Designing a nanobody against a bacterial YdhG-like protein

The target is a YdhG-like domain-containing protein from bacteria: MKYDITTVEDYLAALPASRRESMNRLRSIFLANLPEGLVETFRYGMISYEIPHEIYPAGYNVNPKIGVPFLSLASQKNFIGVYYVGLMVKPDVLKWFEDSYAKVVPTKIDRGKSCIRLKKQADIPYDLIKELCGKLSIEDYLVIYEKWKITKKNNK

The starting nanobody, numbered sequentially along its chain: QVQLQESGGGLVQAGGSLRLSCAASGIDISGDFLAWYRQTPGKQRERIAIITSRGLKMYVDSVKGRFTISRDDAKNTMYLQMNSLIPEDTAVYYCNLIRIRRGEASQFWGRGTQVTVSS

Predicted starting complex, target first:
């Protein structure tokens, strides 16, 4: 997985059989339901959905050579990780997701600032994750992103 | 067969205005991202403006405040209003359609229209 893997397809094919079904199903959900304007690539060991330079030429402020990250998906050692900017920038989406998660998954949500850790594959709330995909457009995120960049530059 | 046709270019005095149009055929521009590029001889094309499918507009600093991109999806056409033109704006202007479906980007280009700004 980590050595010569450069494509999403090779990454998925290299996964353990126990992870392949869930990862392919999540990928299919994201390809069908994430907002228009995102390109799929493989980056930093993850399936990455990014706003490309064709849309936003300045690129990612941390590394301008790459597109602006929006959502990433990875099979980690102990969990499947979903890393989504909406959890970080939209408190109402985060609260809605946590409340909805508690209604459909019997175990407590395991999350960080912008990530969801899916430890038990049988518990993955695919329908809820599909709904999450519609909670933030790339336009909404770019407005927030531009304001953040301008405020940081002007204040420092 | 997708075709993008620019019009509205020409010769204009510094300080003047031009309005470029890009009419699309063989494709419905609704839902796509639209951009204007320009190119001077010997240089790479420069993206100067983009309008998203939902109407958000973004510009490079050199044209911000002087140029306005717009779209009329019902007429399958986008526009570039160019005000306060300077000789450095002299270039071939290209319209560009960016279609992203299922995580893959494709682009369509017009043939270009010459804009010449005399001092």
């Amino acid at each position: 997985m980590k050595y010569d893997i450069t494509t999403v397809e090779d990454y998925l094919a290299a996964l353990p059989a126990s992870r392949r079904e869930s990862m392919n199903r999540l990928r299919s959900i994201f390809l069908a339901n994430l907002p228009e304007g995102l390109v799929e690539t493989f980056r930093y060991g993850m399936i990455s959905y990014e706003i490309p330079h064709e849309i936003y030429p300045a690129g990612y402020n941390v590394n301008p050579k790459i597109g602006v990250p929006f959502l990433s998906l990875a099979s980690q050692k102990n969990f499947i990780g979903v890393y989504y900017v909406g959890l970080m920038v939209k408190p109402d989406v985060l609260k809605w997701f946590e409340d909805s998660y508690a209604k459909v998954v019997p175990t407590k949500i395991d999350r960080g600032k912008s990530c969801i850790r899916l430890k038990k594959q049988a518990d993955i709330p695919y329908d809820l994750i599909k709904e999450l995909c519609g909670k933030l457009s790339i336009e909404d995120y770019l407005v927030i992103y531009e304001k953040w960049k301008i405020t940081k530059k002007n204040n420092k | 067969q997708v075709q993008l046709q620019e019009s509205g270019g020409g010769l204009v005095q510094a300080g003047g205005s031009l309005r470029l149009s890009c009419a699309a055929s063989g494709i419905d521009i609704s839902g796509d991202f639209l951009a204007w590029y320009r190119q001077t001889p010997g240089k790479q094309r420069e993206r100067i403006a983009i309008i998203t499918s939902r109407g958000l507009k973004m510009y490079v600093d050199s044209v911000k405040g002087r140029f306005t991109i717009s779209r009329d999806d019902a007429k399958n056409t986008m526009y570039l209003q160019m005000n306060s033109l300077i000789p450095e704006d002299t270039a071939v202007y290209y319209c560009n359609l960016i279609r992203i479906r299922r995580g893959e980007a494709s682009q369509f280009w017009g043939r270009g229209t010459q804009v010449t700004v005399s001092s």

All structures and binding outcomes here are computed predictions, not measurements.

1. Problem: The binder's Phe33, in CDR1, rests against the target's Glu36, Gly37, Ile55 and Ile138. What is the expected binding outcome of F33A? Solution: Probably improved binding, and this variant becomes the incumbent. Ala33 only grazes the target's Ile55, while the binder's Leu56 gains contact with Leu142 on a target helix. Removing the bulky ring may let the nanobody settle more comfortably.

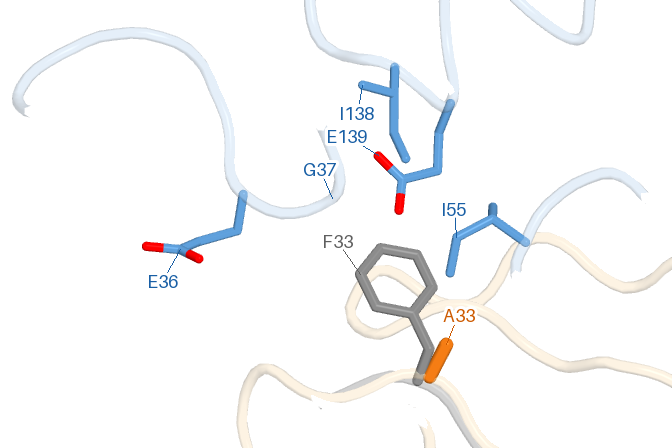
F33A beside the target's Glu36, Gly37, Ile55, Ile138 and Glu139, with the old side chain gray, the new one orange and target residues blue. These views use one predicted model apiece and draw its polar contacts as dashes; the text goes by what most predictions agree on, which may be fewer bonds.

2. Problem: The binder's Ser106, in CDR3, has no lasting contact with the target. Is S106T worth making? Solution: Not for binding; no change is expected, and the incumbent stays. Thr106 also makes no stable contact, so its extra methyl group presumably has nothing to act on.

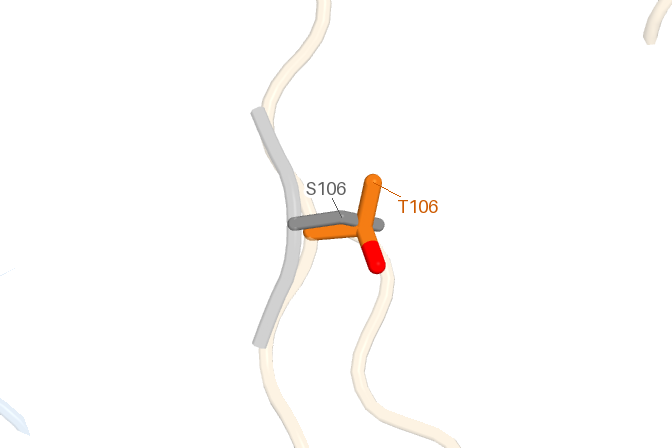
S106T, with no target residue near enough to draw.

3. Problem: In CDR2, Arg54 lies against the target's Glu139 and hydrogen-bonds to it through the backbone, while Met58 meets the target's Tyr56. In CDR3, Ile100 sits among the target's Gly37, Val39, Pro52 and Ile55. If we introduce R54G + M58F + I100T, does binding go down? Solution: Yes, it is predicted to drop sharply, and the incumbent stays. No reliable complex emerges. Threonine brings a hydroxyl into a nonpolar patch and glycine removes a contacting side chain, but the blame cannot be divided among the three replacements.

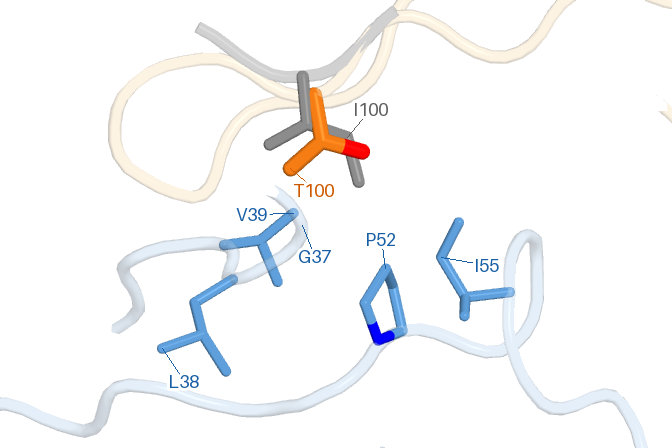
I100T, overlaid on the earlier pose, with the target's Gly37, Leu38, Val39, Pro52 and Ile55.

4. Problem: The binder's Arg54 and Met58 engage the target's Glu139 and Tyr56, and Arg102 in CDR3 brushes the target's Leu31. What is the expected outcome of R54N + M58V + R102V? Solution: Probably much weaker binding, so the variant is dropped. Its placement on the target is uncertain. Shorter side chains may fail to reach their partners, and losing two positive charges could matter near so many target glutamates.

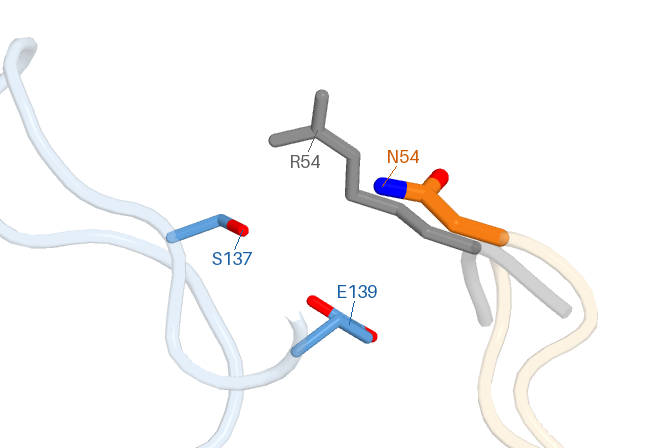
R54N, overlaid on the earlier pose, with the target's Ser137 and Glu139.

5. Problem: In CDR3, Ile98 leans on the target's Glu54, and Ile100 fills the patch around the target's Val39 and Pro52. Is I98K + I100W worth making? Solution: Probably not; binding is predicted to fall steeply, and the incumbent stands. No dependable binding position is found. Lysine could in principle pair with glutamate, but tryptophan may be too large for the space isoleucine occupies. Neither is tested alone.

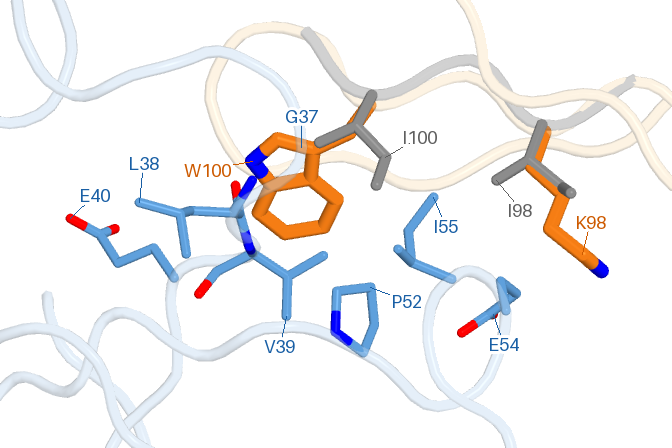
I98K + I100W, overlaid on the earlier pose, with the target's Gly37 to Glu40, Pro52, Glu54 and Ile55.

6. Problem: The binder's Leu56, in CDR2, touches the target's Glu139 and Leu142, and Arg101 in CDR3 forms a salt bridge with the target's Glu36. If we introduce L56K + R101P, does binding go down? Solution: Yes, a large drop is predicted, and neither replacement is kept. The complex cannot be modelled with confidence. Lysine puts a charge beside a leucine, while proline cannot form the salt bridge and restricts the loop's backbone. Either could be responsible.

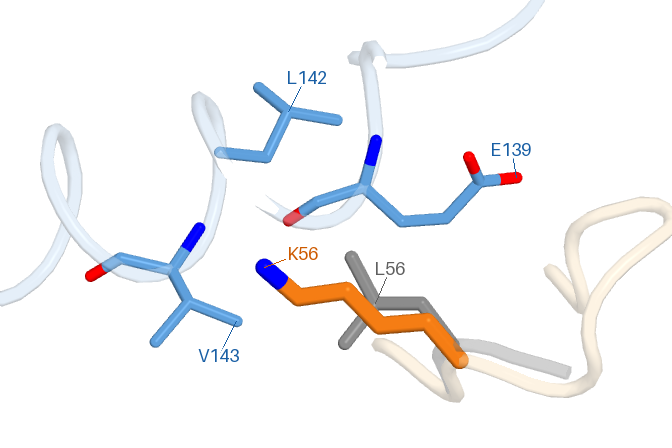
L56K, overlaid on the earlier pose, with the target's Glu139, Leu142 and Val143.

7. Problem: The binder's Thr52, in CDR2, hydrogen-bonds to the target's Glu139, and Leu56 lies against that glutamate and Leu142. What is the expected outcome of T52I + L56W? Solution: Probably diminished binding, so the incumbent remains. Ile52 touches the target's Ile55, Ile138 and Glu139 but makes no hydrogen bond, and Trp56 keeps leucine's partners. Framework Arg47 shifts its hydrogen bond from the backbone of the target's His53 to that of Glu54. The added nonpolar contact may not repay the lost hydroxyl, though tryptophan's bulk could also hurt.

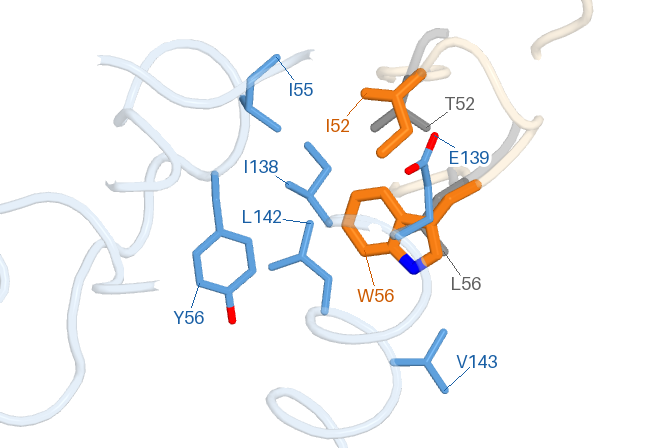
T52I + L56W with the target's Ile55, Tyr56, Ile138, Glu139, Leu142 and Val143.

8. Problem: The binder's Ile50, in CDR2, and Ile100 both touch the target's Ile55, with Ile100 also reaching Gly37, Val39 and Pro52. Thr52 hydrogen-bonds to the target's Glu139. Is I50M + T52N + I100L worth making? Solution: Probably not; predicted binding falls a long way, and the variant is discarded. It has no trustworthy docked position. Each replacement looks mild, yet all three remove a branch next to the backbone, which suggests that shape matters here as well as polarity.

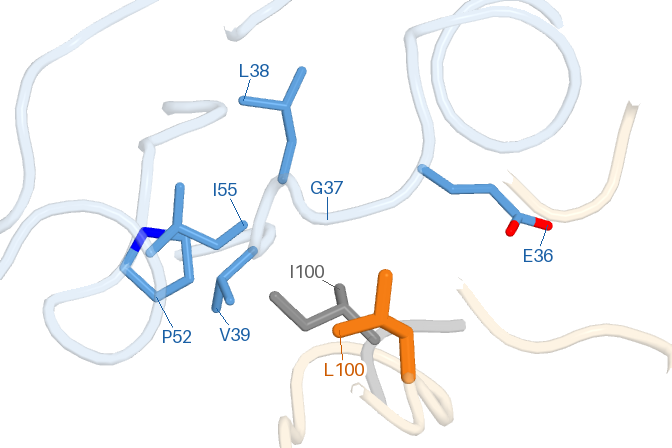
I100L with the target's Glu36 to Val39, Pro52 and Ile55.

9. Problem: Asp28 in CDR1 has no stable target contact, Ser53 in CDR2 skims the target's Glu139, and Ala105 in CDR3 just reaches the target's Val39 and Glu54. If we introduce D28S + S53G + A105L, does binding go down? Solution: No, it is predicted to rise greatly, and all three enter the new incumbent. Leu105 nestles against the target's Val39, Pro52 and Glu54, while Ser28 and Gly53 add no contacts. The binder's Ala33 now sits more firmly on the target's Ile55, as Ile100 loses that contact and Gln107 eases away from the target's Glu54. Leucine filling a mostly nonpolar gap is a plausible reason, but the three replacements share the credit.

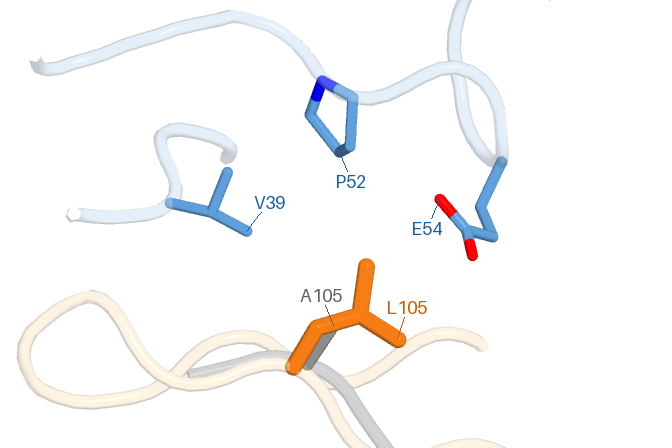
A105L with the target's Val39, Pro52 and Glu54.

10. Problem: The binder's Thr52 and Arg54 both hydrogen-bond to the target's Glu139, the latter through the backbone, and Arg54 also lies along the target's Ser137. What is the expected outcome of T52N + R54N? Solution: Probably greatly diminished binding; the incumbent is retained. The modelled arrangement is unreliable. Asparagine can donate hydrogen bonds, but perhaps lacks threonine's geometry or arginine's reach and charge at this end of the target helix.

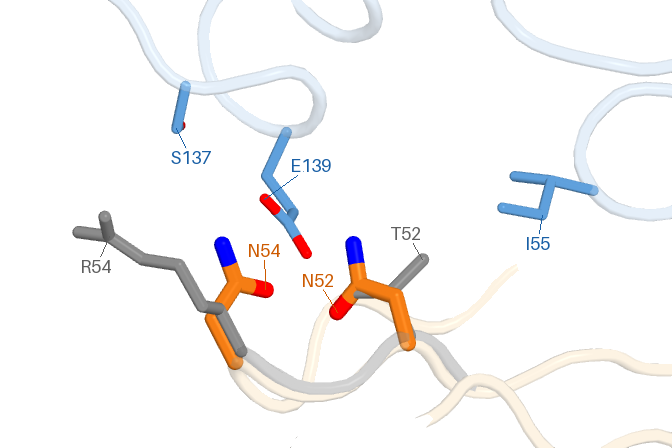
T52N + R54N, overlaid on the earlier pose, with the target's Ile55, Ser137 and Glu139.

11. Problem: The binder's Leu105 sits against the target's Val39, Pro52 and Glu54. Is L105Y worth making? Solution: Probably not; a steep fall in binding is predicted, and leucine stays. This single replacement leaves the nanobody without a convincing position on the target. A large, rigid ring probably does not fit the space that accepts leucine.

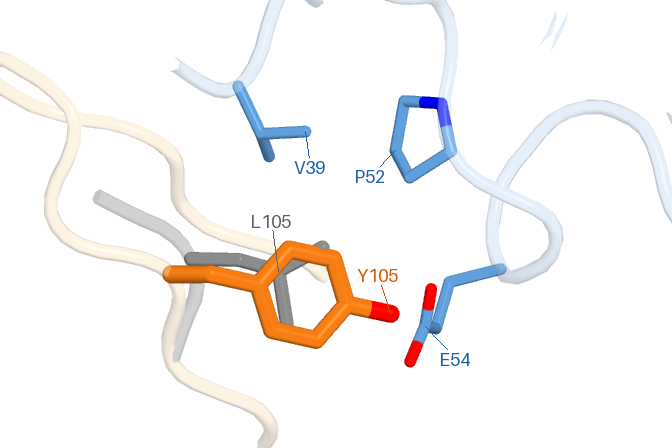
L105Y, overlaid on the earlier pose, with the target's Val39, Pro52 and Glu54.

12. Problem: The binder's Lys57, in CDR2, makes no persistent contact with the target. If we introduce K57A, does binding go down? Solution: No, it is predicted to hold steady, and the incumbent keeps its lysine. Ala57 likewise stays clear. Although both its neighbors touch the target, this side chain and its charge seem to contribute little.

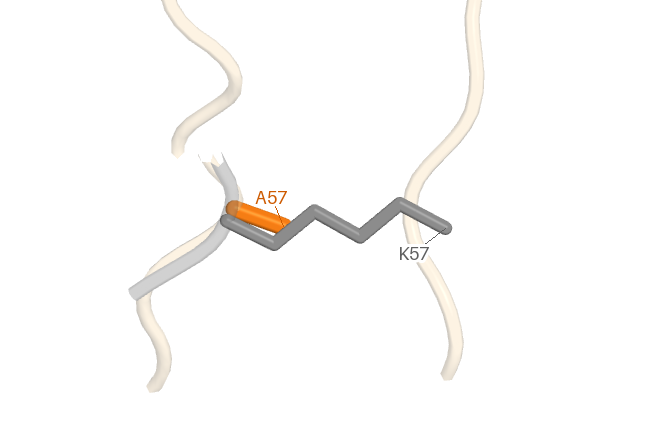
K57A, with no target residue within drawing range.

13. Problem: The binder's Leu56 rests on the target's Glu139 and Leu142, and Gln107 in CDR3 lightly touches the target's Glu54. What is the expected outcome of L56K + Q107E? Solution: Probably far weaker binding, so the variant is set aside. The nanobody docks differently, with Lys56 forming a salt bridge to the target's Asp4 and Glu107 one to its Arg20. These charge pairs belong to another pose; in the original, lysine may suit Leu142 poorly and glutamate may repel Glu54.

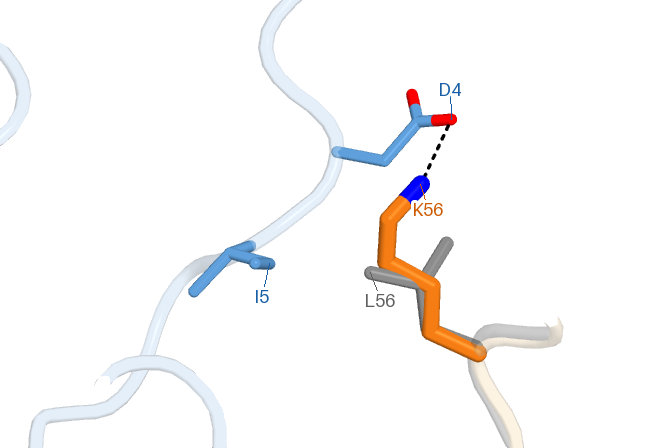
L56K with the target's Asp4 and Ile5, the old binder overlaid on the new pose.

14. Problem: The incumbent's Leu56 spans Glu139 and Leu142 on the target helix. Is L56I worth making? Solution: Probably not; binding is predicted to fall sharply, and leucine is kept. Ile56 retains the target's Glu139 but loses Leu142, and the binder's Arg101 regaining its salt bridge with the target's Glu36 does not compensate. Isoleucine branches closer to the backbone, so it probably cannot reproduce leucine's fit against the helix.

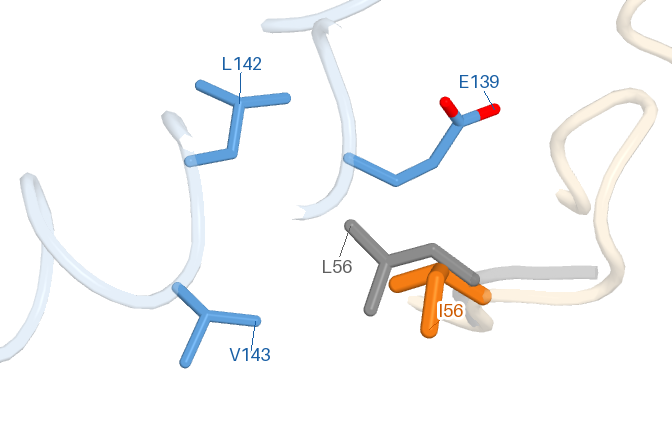
L56I with the target's Glu139, Leu142 and Val143.

15. Problem: The binder's Leu105 contacts the target's Val39, Pro52 and Glu54. If we introduce L105M, does binding go down? Solution: No, predicted binding is about the same, and the incumbent stays. Met105 keeps only the target's Glu54, so the contacts do not explain the tie. A flexible nonpolar chain may be accommodated where tyrosine's ring is not.

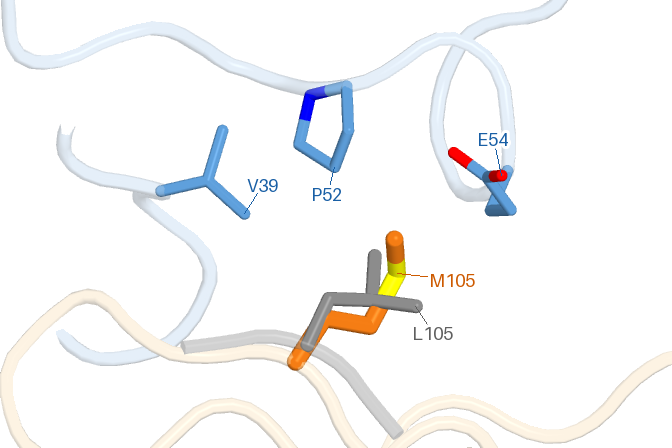
L105M with the target's Val39, Pro52 and Glu54.

16. Problem: The binder's Gly53 only just touches the target's Glu139. What is the expected outcome of G53Q? Solution: Probably unchanged binding, so glycine remains. Gln53 reaches the target's Glu36 and hydrogen-bonds to its backbone. The new bond may merely repay the cost of ordering a flexible side chain and displacing water.

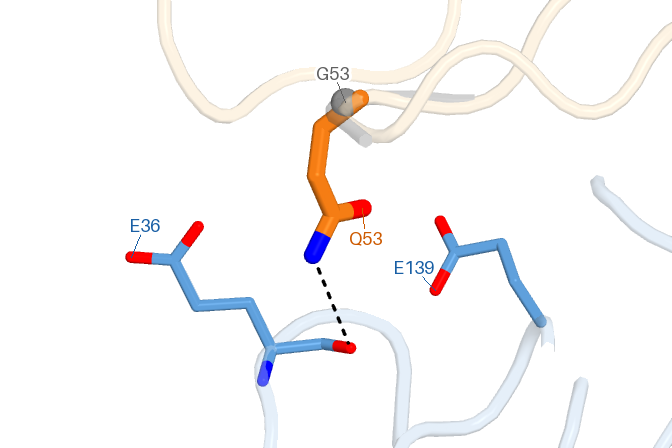
G53Q with the target's Glu36 and Glu139.

17. Problem: In CDR1, Gly31 grazes the target's Glu36 and Ala33 meets the target's Ile55. Leu105 lies against the target's Val39, Pro52 and Glu54. Is G31N + A33F + L105E worth making? Solution: Probably not; a large loss of binding is predicted, and the incumbent stands. No well-defined complex results. Restoring Phe33 reverses an earlier gain, and Glu105 would bring negative charge to a nonpolar patch bordered by a glutamate. Both are plausible causes, and Asn31 cannot be judged separately.

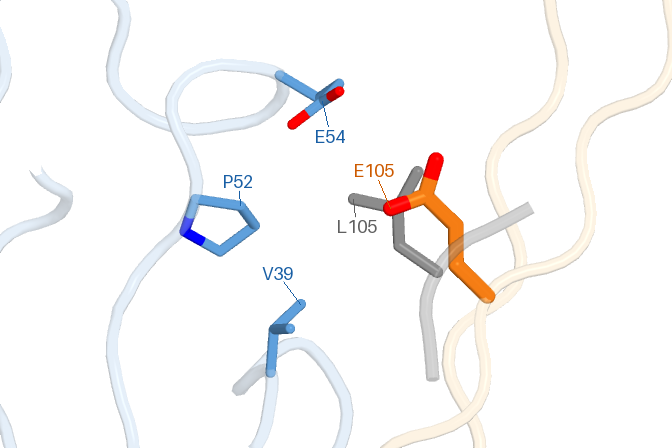
L105E with the target's Val39, Pro52 and Glu54.

18. Problem: The binder's Gly31 is in faint contact with the target's Glu36, and Glu104 in CDR3 has no steady partner on the target. If we introduce G31K + E104I, does binding go down? Solution: No, it is predicted to go up, and this variant becomes the incumbent. Lys31 lies against the target's Glu36 without a modelled salt bridge, and Ile104 makes no lasting contact. Adding a positive charge and removing a negative one may both suit this acidic surface, but their effects are not separated.

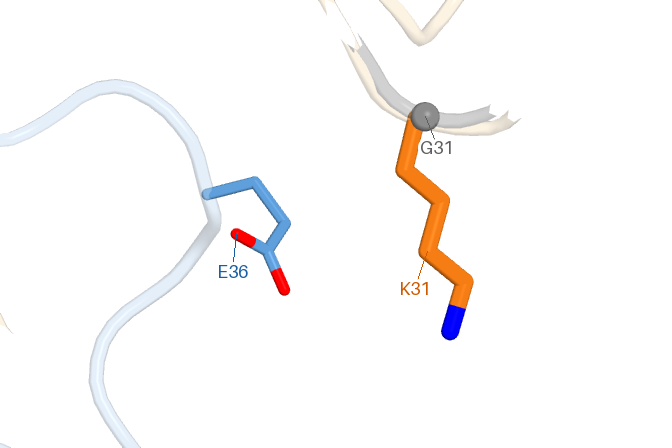
G31K with the target's Glu36.

The best design overall carries D28S + G31K + F33A + S53G + E104I + A105L. Its interface is modelled with confidence, and its predicted binding is far better than that of the starting nanobody.

Its sequence: QVQLQESGGGLVQAGGSLRLSCAASGISISKDALAWYRQTPGKQRERIAIITGRGLKMYVDSVKGRFTISRDDAKNTMYLQMNSLIPEDTAVYYCNLIRIRRGILSQFWGRGTQVTVSS

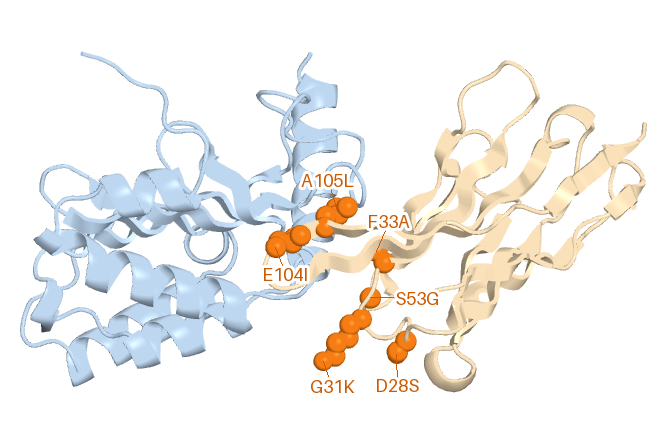
The final complex, with the target pale blue, the binder pale orange and side chains that differ from the start as orange spheres.

Against this target, the predictions favor closely fitting nonpolar side chains bordered by polar and positive ones. The binder's Ile100 and Leu105 cover the patch around the target's Val39 and Pro52, with methionine tolerated at 105, while Gly103 forms a backbone hydrogen bond with the target's strand at Glu40. Along the target's loop from Glu54 to Pro57, the favored design keeps Arg47, Ile50, Met58 and Ile98, together with a small alanine at 33. At the target helix, it keeps Thr52 and Arg54 for Glu139, and specifically leucine at 56 for Leu142. Positive side chains at binder positions 31 and 101 face the target's Glu36.

The clearest things the predictions disfavor are aromatic rings at binder positions 33 and 105 and isoleucine at 56. Replacing Thr52, Arg54 or Ile100, or putting a charge at 56 or 105, also fares badly, though only tested alongside other changes. The replacements tried alone at 53, 57 and 106 leave predicted binding about where it is, even when one adds a hydrogen bond.